# Shaping a minibinder against a rubrerythrin domain

The starting design is an 86-residue minibinder that lays its strands and connecting loops across the helices of its target, a rubrerythrin diiron-binding domain-containing protein from Chlorobiaceae. All structures and binding effects here are computed predictions, with no experimental measurements behind them.

Target: MKKNLSDILHESIELELNISRLYTLFHDLYPEDEELWWQLAIEERNHAALLRYEKSNQQNGCSLAEGFLAPDLEGIREANSLVITLIERFGDNCPPREEAFSTALEIENSIGEAHYQAFLDSDEGHSVADELFRQLNQGDKDHARRIEAYVASHTHTMEELM

Starting design: MKYKKKVLPNNIIEVEIPALTLGDDLMLFISVEDEFGIPKPVPVFKERGKYYISAKGFNLTPEMVKKIVEMAVEALKEVDEEEKNQ

Computed backbone of the complex, before any changes:
């Protein structure tokens, strides 16, 4: 039961960096959507930077999250492995652009929820770690909405063909 | 020092600073006081030739953007000078 927060921060930093790498790959593979993917990649890189800052605070004895139940570490590790696999698959095969959208939506809708739901189930109070995971989860939901809106406005519709 | 800035969604500021040639793995933090005088960490990182400043949690008035960007550019200049003087 000890201090899983440092491990969670480490794995979460890696996860945000890997998601940023995936979106950077989408930027490179799908030039017609490059502005969308670049903005998302930079925002994920920023999430990693914020988490790295908080991890530095933990190592310097400035813990702000003492006493809280940690989120599901194994879930984060599984998400990390999935994203690494996706980077390899898209790099090797270059699937249709629609698959990049569905993949990103799946990431944004499920990975952030896994982190936040496990933490919410602890029902412990307000800590800095709690605020970080709330911000990450809210950012993931914002990204899902932005991707959905982008797809709706940039996809061909059957009505326009008729 | 000349730079060109652009405010992106989610309070991220993109800055082009042609005179600086720092590495692509750059990551630093500056401390910036918000509108209430509370110091907050501001990540500054580089991606593909441009610099990015995370001003999350700030109310981005033109004055706040100017303050944050000026502080970030100055910090980047100091890192650049340190690397050249190694």
């Amino acid at each position: 039961m000890k201090k899983n927060l440092s491990d969670i921060l480490h794995e979460s930093i890696e996860l945000e960096l890997n998601i940023s790498r995936l979106y950077t790959l989408f930027h490179d593979l799908y030039p017609e959507d490059e502005e969308l993917w670049w903005q998302l990649a930079i925002e994920e890189r920023n999430h990693a930077a914020l988490l790295r800052y908080e991890k530095s605070n933990q190592q310097n004895g400035c813990s702000l999250a003492e006493g809280f139940l940690a989120p599901d570490l194994e879930g984060i590790r599984e998400a990390n492995s999935l994203v690494i696999t996706l980077i390899e698959r898209f790099g090797d095969n270059c699937p249709p652009r629609e698959e990049a959208f569905s993949t990103a939506l799946e990431i944004e809708n499920s990975i952030g929820e896994a982190h936040y739901q496990a933490f919410l189930d602890s029902d412990e109070g307000h800590s800095v770690a709690d605020e970080l995971f709330r911000q990450l989860n809210q950012g993931d939901k914002d990204h899902a909405r932005r991707i959905e809106a982008y797809v709706a406005s940039h996809t061909h519709t059957m009505e326009e063909l008729m | 020092m000349k730079y060109k800035k652009k405010v992106l969604p989610n309070n991220i500021i993109e800055v082009e600073i042609p005179a600086l040639t720092l590495g692509d793995d750059l990551m630093l933090f500056i401390s910036v006081e918000d509108e209430f005088g509370i110091p907050k960490p501001v990540p500054v990182f580089k991606e593909r030739g441009k610099y990015y400043i995370s001003a999350k949690g700030f109310n981005l008035t033109p004055e706040m953007v100017k303050k944050i960007v000026e502080m970030a550019v100055e910090a980047l200049k100091e890192v650049d000078e340190e690397e050249k003087n190694q």

Each variant is built from and compared with the working design, the best one up to that point. Swaps are always in the binder.

## Across the binder's strands

What does F29V do to a strand position whose ring rests on target A49 and Y53?

It is predicted to improve binding and is kept. Valine retains only Y53, while binder Y52 settles against target W38. The smaller side chain may let the sheet sit more comfortably.

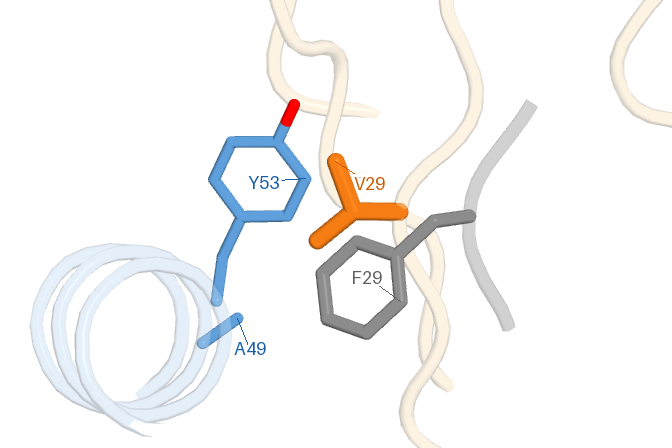
F29V beside target A49 and Y53, with the old side chain gray, the new one orange and target residues blue. Throughout, dashed lines are the polar contacts of just the one model drawn; only those that persist from model to model count as bonds in the text.

Does L8E matter, at a strand leucine that grazes target Q39?

This variant far outperforms the working design in silico and replaces it. Glutamate also only grazes Q39, and binder P41 moves from target Y53 to E131. These contacts do not explain so large a gain.

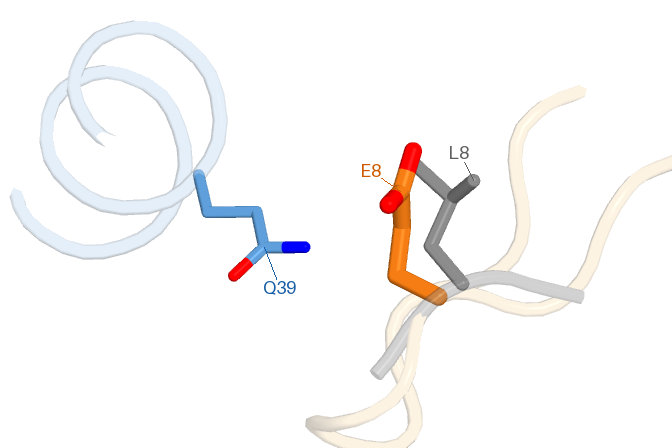
L8E near target Q39.

What happens with S31I, where the strand serine has no lasting target contact?

Predicted binding is about the same, and the swap is set aside. Isoleucine reaches target V128 and binder P41 meets target L132, while binder N10 and I12 leave target E43. Gains and losses may cancel.

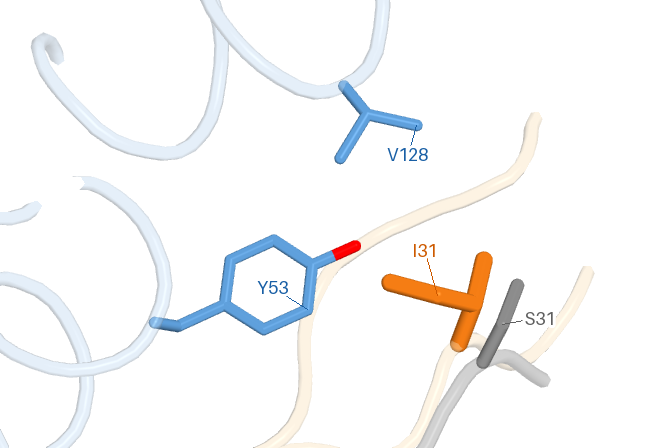
S31I with target Y53 and V128.

How does S54A fare, replacing a strand serine that hydrogen-bonds to target N46?

It is predicted to be harmless but brings no gain, so serine stays. Alanine rests against N46, and binder K56 forms a salt bridge with target E43. The hydrogen bond seems dispensable.

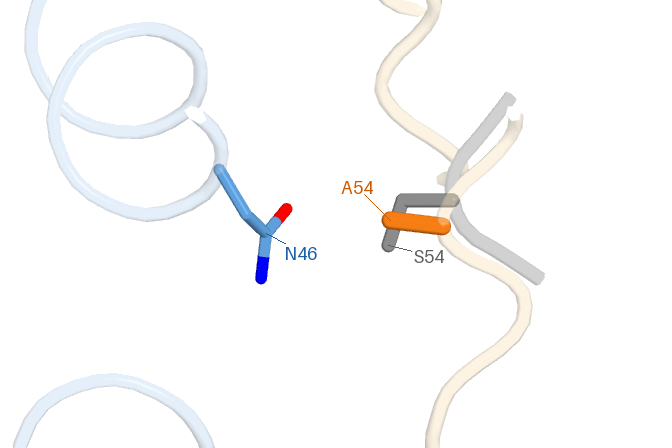
S54A beside target N46.

What if S31I+S54V replaces both the free serine and the one bonded to target N46?

The pair is predicted to stabilize the complex and is carried forward. Binder I31 meets target V128, and binder V54 lies against N46. Since S31I alone changes little, valine probably contributes, perhaps through its bulk and preference for strands, though it may need I31.

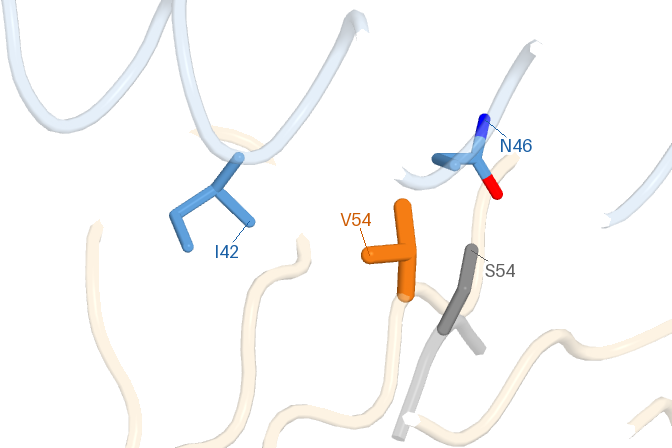
S54V with target I42 and N46.

## The fourth strand and its surroundings

What comes of I38V+R48L? Binder I38 touches target H126, while loop residue R48 pairs with target D28 and leans on W38.

The variant is expected to be a much weaker binder and is dropped. Neither new side chain keeps a steady contact. Losing the salt bridge is a plausible cause, but the swaps cannot be separated.

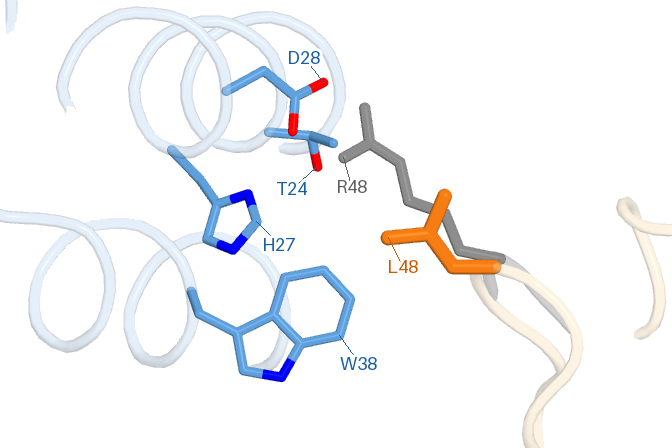
R48L with target T24, H27, D28 and W38.

And N10H+P41I+E47D? Binder N10 hydrogen-bonds from its loop to target Q39, and binder P41 nestles among target L50, V128, E131 and L132. Binder E47 lies along target W38 and I42 and pairs with R45.

Together they are predicted to impair binding severely, and none is kept. Histidine loses contact, and the shorter aspartate retains only the salt bridge. Isoleucine adds target Y53 and a backbone hydrogen bond to Q135, so added contacts do not guarantee a better design. No single swap can be blamed.

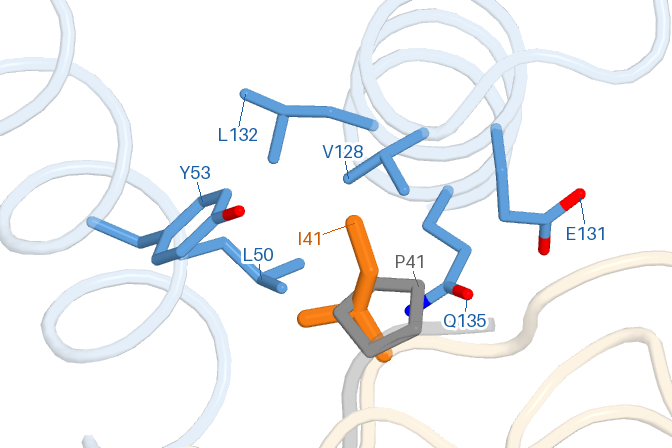
P41I among target L50, Y53, V128, E131, L132 and Q135.

What does P43S do where the strand proline sits against target N46, A49 and L50?

It is predicted to destabilize the complex greatly, so proline stays. Serine hydrogen-bonds to N46 but gives up A49 and L50, and binder P41 leaves target V128. In this setting, the polar bond may not repay the lost nonpolar contact.

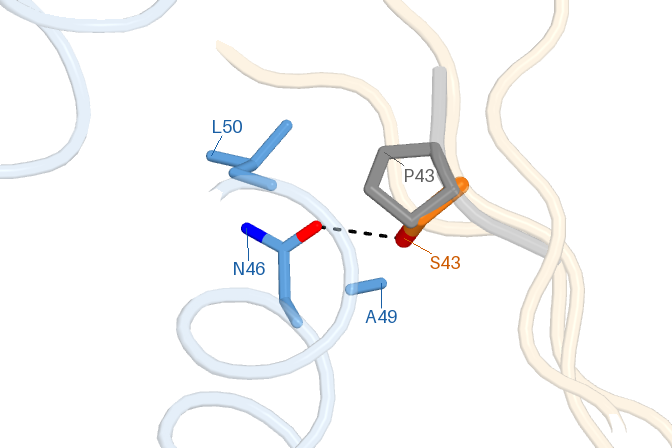
P43S with target N46, A49 and L50.

How about F45V, at a strand ring spanning target I42, R45 and N46?

The swap is predicted to be harmful and is discarded. Valine reaches only R45, and binder L26 loses its backbone hydrogen bond to that arginine. The site appears to suit a larger side chain.

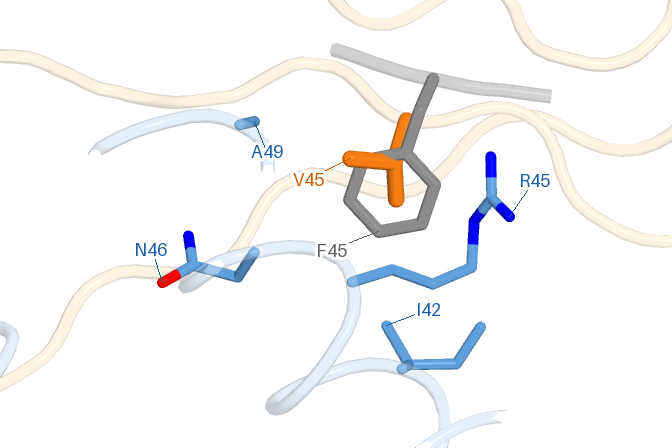
F45V with target I42, R45, N46 and A49.

## The binder's helix and the patch around target W38

Does K77E, a charge reversal at a helix position with no steady target contact, have any effect?

It is predicted to be neutral and is not adopted. Glutamate finds no partner either, which probably explains the indifference.

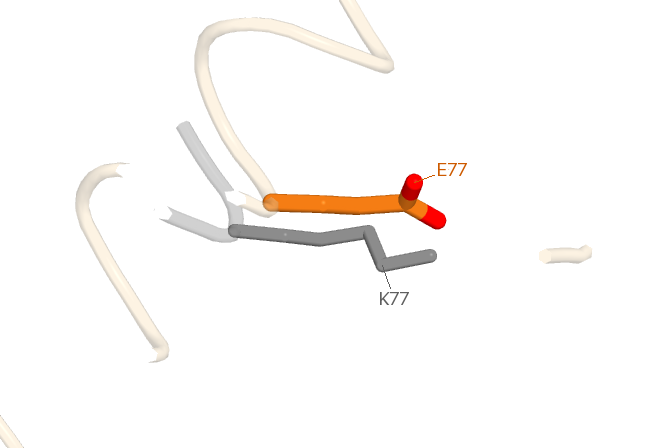
K77E, with no target residue near enough to draw.

What follows from P9H+R48F? Strand residue P9 skims target Q39, and binder R48 holds target D28 and W38.

The pair underperforms in silico and is left out. Histidine hydrogen-bonds to Q39, and phenylalanine spreads over target T24, H27, W38, A41 and I42. That broad contact may not replace the salt bridge, although P9H could share the blame.

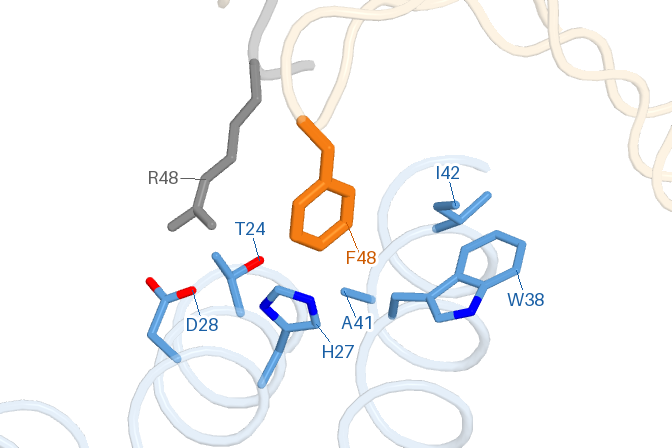
R48F with target T24, H27, D28, W38, A41 and I42.

What about R48E alone, at the same arginine beside target D28 and W38?

It is expected to give a far weaker binder, so arginine remains. Glutamate makes no lasting contact, and the binder shifts on the target. Repulsion from D28 is likely, and a need for positive charge fits all three variants that replace this arginine.

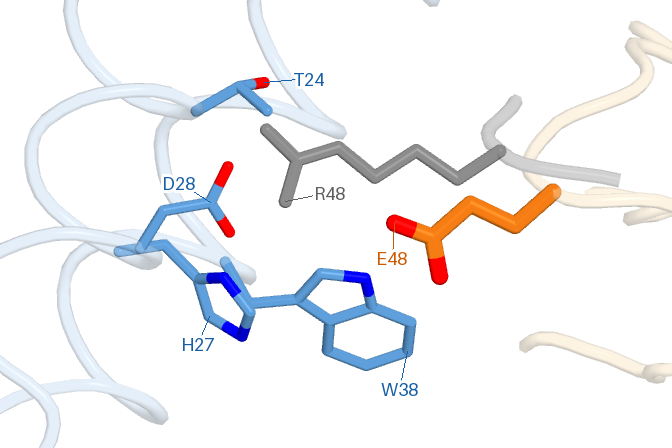
R48E with target T24, H27, D28 and W38.

How does P39L+Y52M fare? On the binder's strands, P39 touches target V128, while binder Y52 hydrogen-bonds to target W38 and lies against it and I42.

It underperforms badly in silico and is rejected. The binder cannot be placed reliably, so its new contacts are unknown. Methionine lacks tyrosine's ring and hydroxyl, and leucine lacks proline's rigidity; either change could matter.

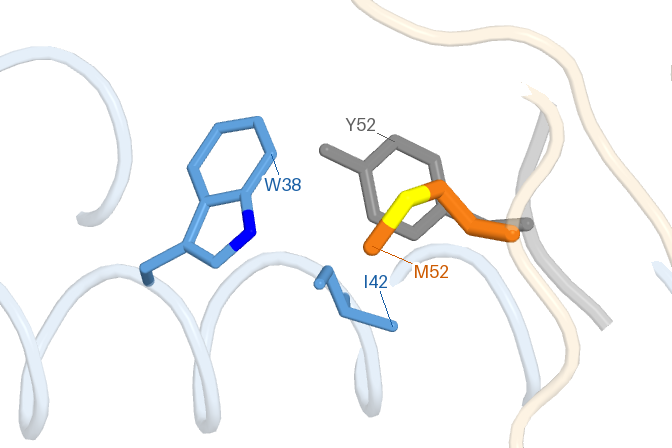
Y52M with target W38 and I42.

## Around target R45 and N46

What happens with E8L+L26V+P43S? Binder E8 has no steady contact, the loop backbone at L26 hydrogen-bonds to target R45, and binder P43 touches target N46, A49 and L50.

The combination is predicted to be helpful and becomes the working design. Leucine stays free of the target, valine keeps the backbone bond, and serine both bonds to and rests against N46. Binder P39 gains a backbone hydrogen bond to target S127.

This is surprising, since P43S alone is predicted to be very harmful and E8L undoes an earlier gain. Perhaps V26 adjusts the fit so that serine is tolerated, but no variant isolates it.

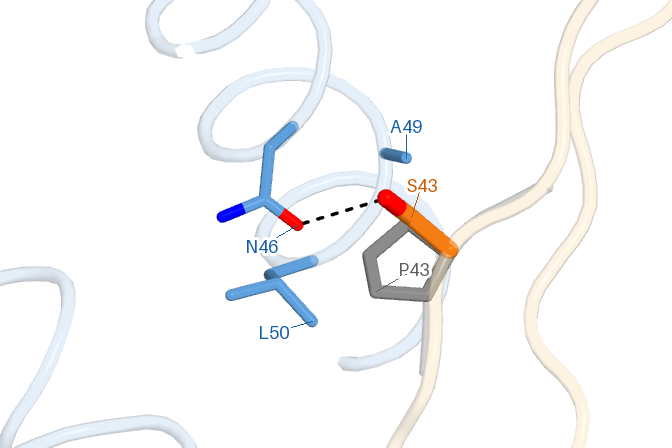
P43S, within the triple swap, beside target N46, A49 and L50.

What does V54S+K56N do? Binder V54 touches target N46. Loop residue K56 forms a salt bridge with target E43, contacts Q135 and sits near the similarly charged R146.

The pair is predicted to impair binding and is not kept. Serine regains its hydrogen bond to N46, but asparagine only brushes Q135. The lost salt bridge may outweigh any relief from repulsion, and removing valine may also cost something.

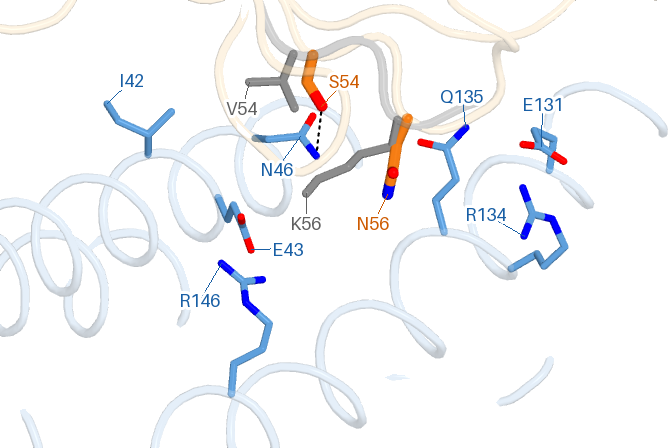
K56N and V54S with target I42, E43, N46, E131, R134, Q135 and R146.

And N10R+E47I, where binder N10 bonds to target Q39, and binder E47 pairs with target R45 while touching W38 and I42?

Predicted binding is essentially unchanged, and the working design stands. Arginine lies against target R146 despite their like charges, and isoleucine contacts W38 and R45. Nonpolar contact may substitute for the salt bridge, or the swaps may offset each other.

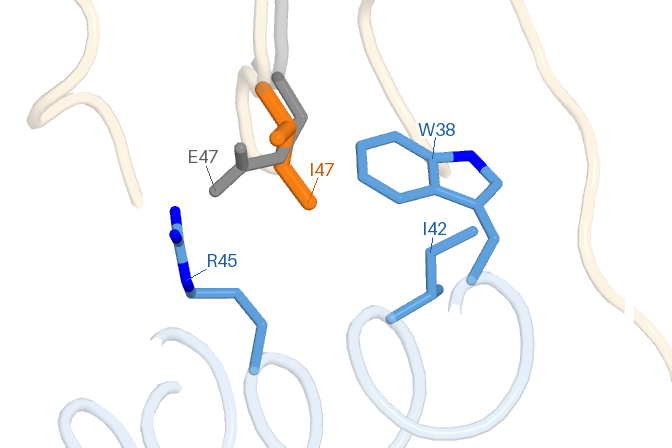
E47I with target W38, I42 and R45.

## The whole interface

The best design carries L26V+F29V+S31I+P43S+S54V. It far outperforms the start in silico, and its interface is modelled with confidence.

Final design: MKYKKKVLPNNIIEVEIPALTLGDDVMLVIIVEDEFGIPKPVSVFKERGKYYIVAKGFNLTPEMVKKIVEMAVEALKEVDEEEKNQ

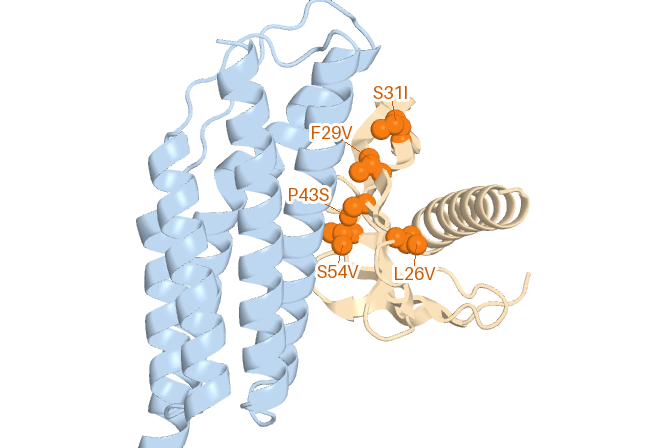
The final complex, with the target pale blue, the binder pale orange and side chains that differ from the start as orange spheres.

What does this target want from a binder?

The predictions favor arginine at binder position 48, facing target D28, and a large ring at binder 45, over target I42 and R45. They prefer valine to phenylalanine at binder 29. Combined swaps support, less directly, nonpolar residues at binder 31 and 54, lysine at 56 near target E43, and keeping binder P39, P41 and Y52.

They argue against an acidic or nonpolar residue at binder 48 and against shrinking binder F45. Serine at binder 43 is favored only alongside L8 and V26, so those three are best kept together.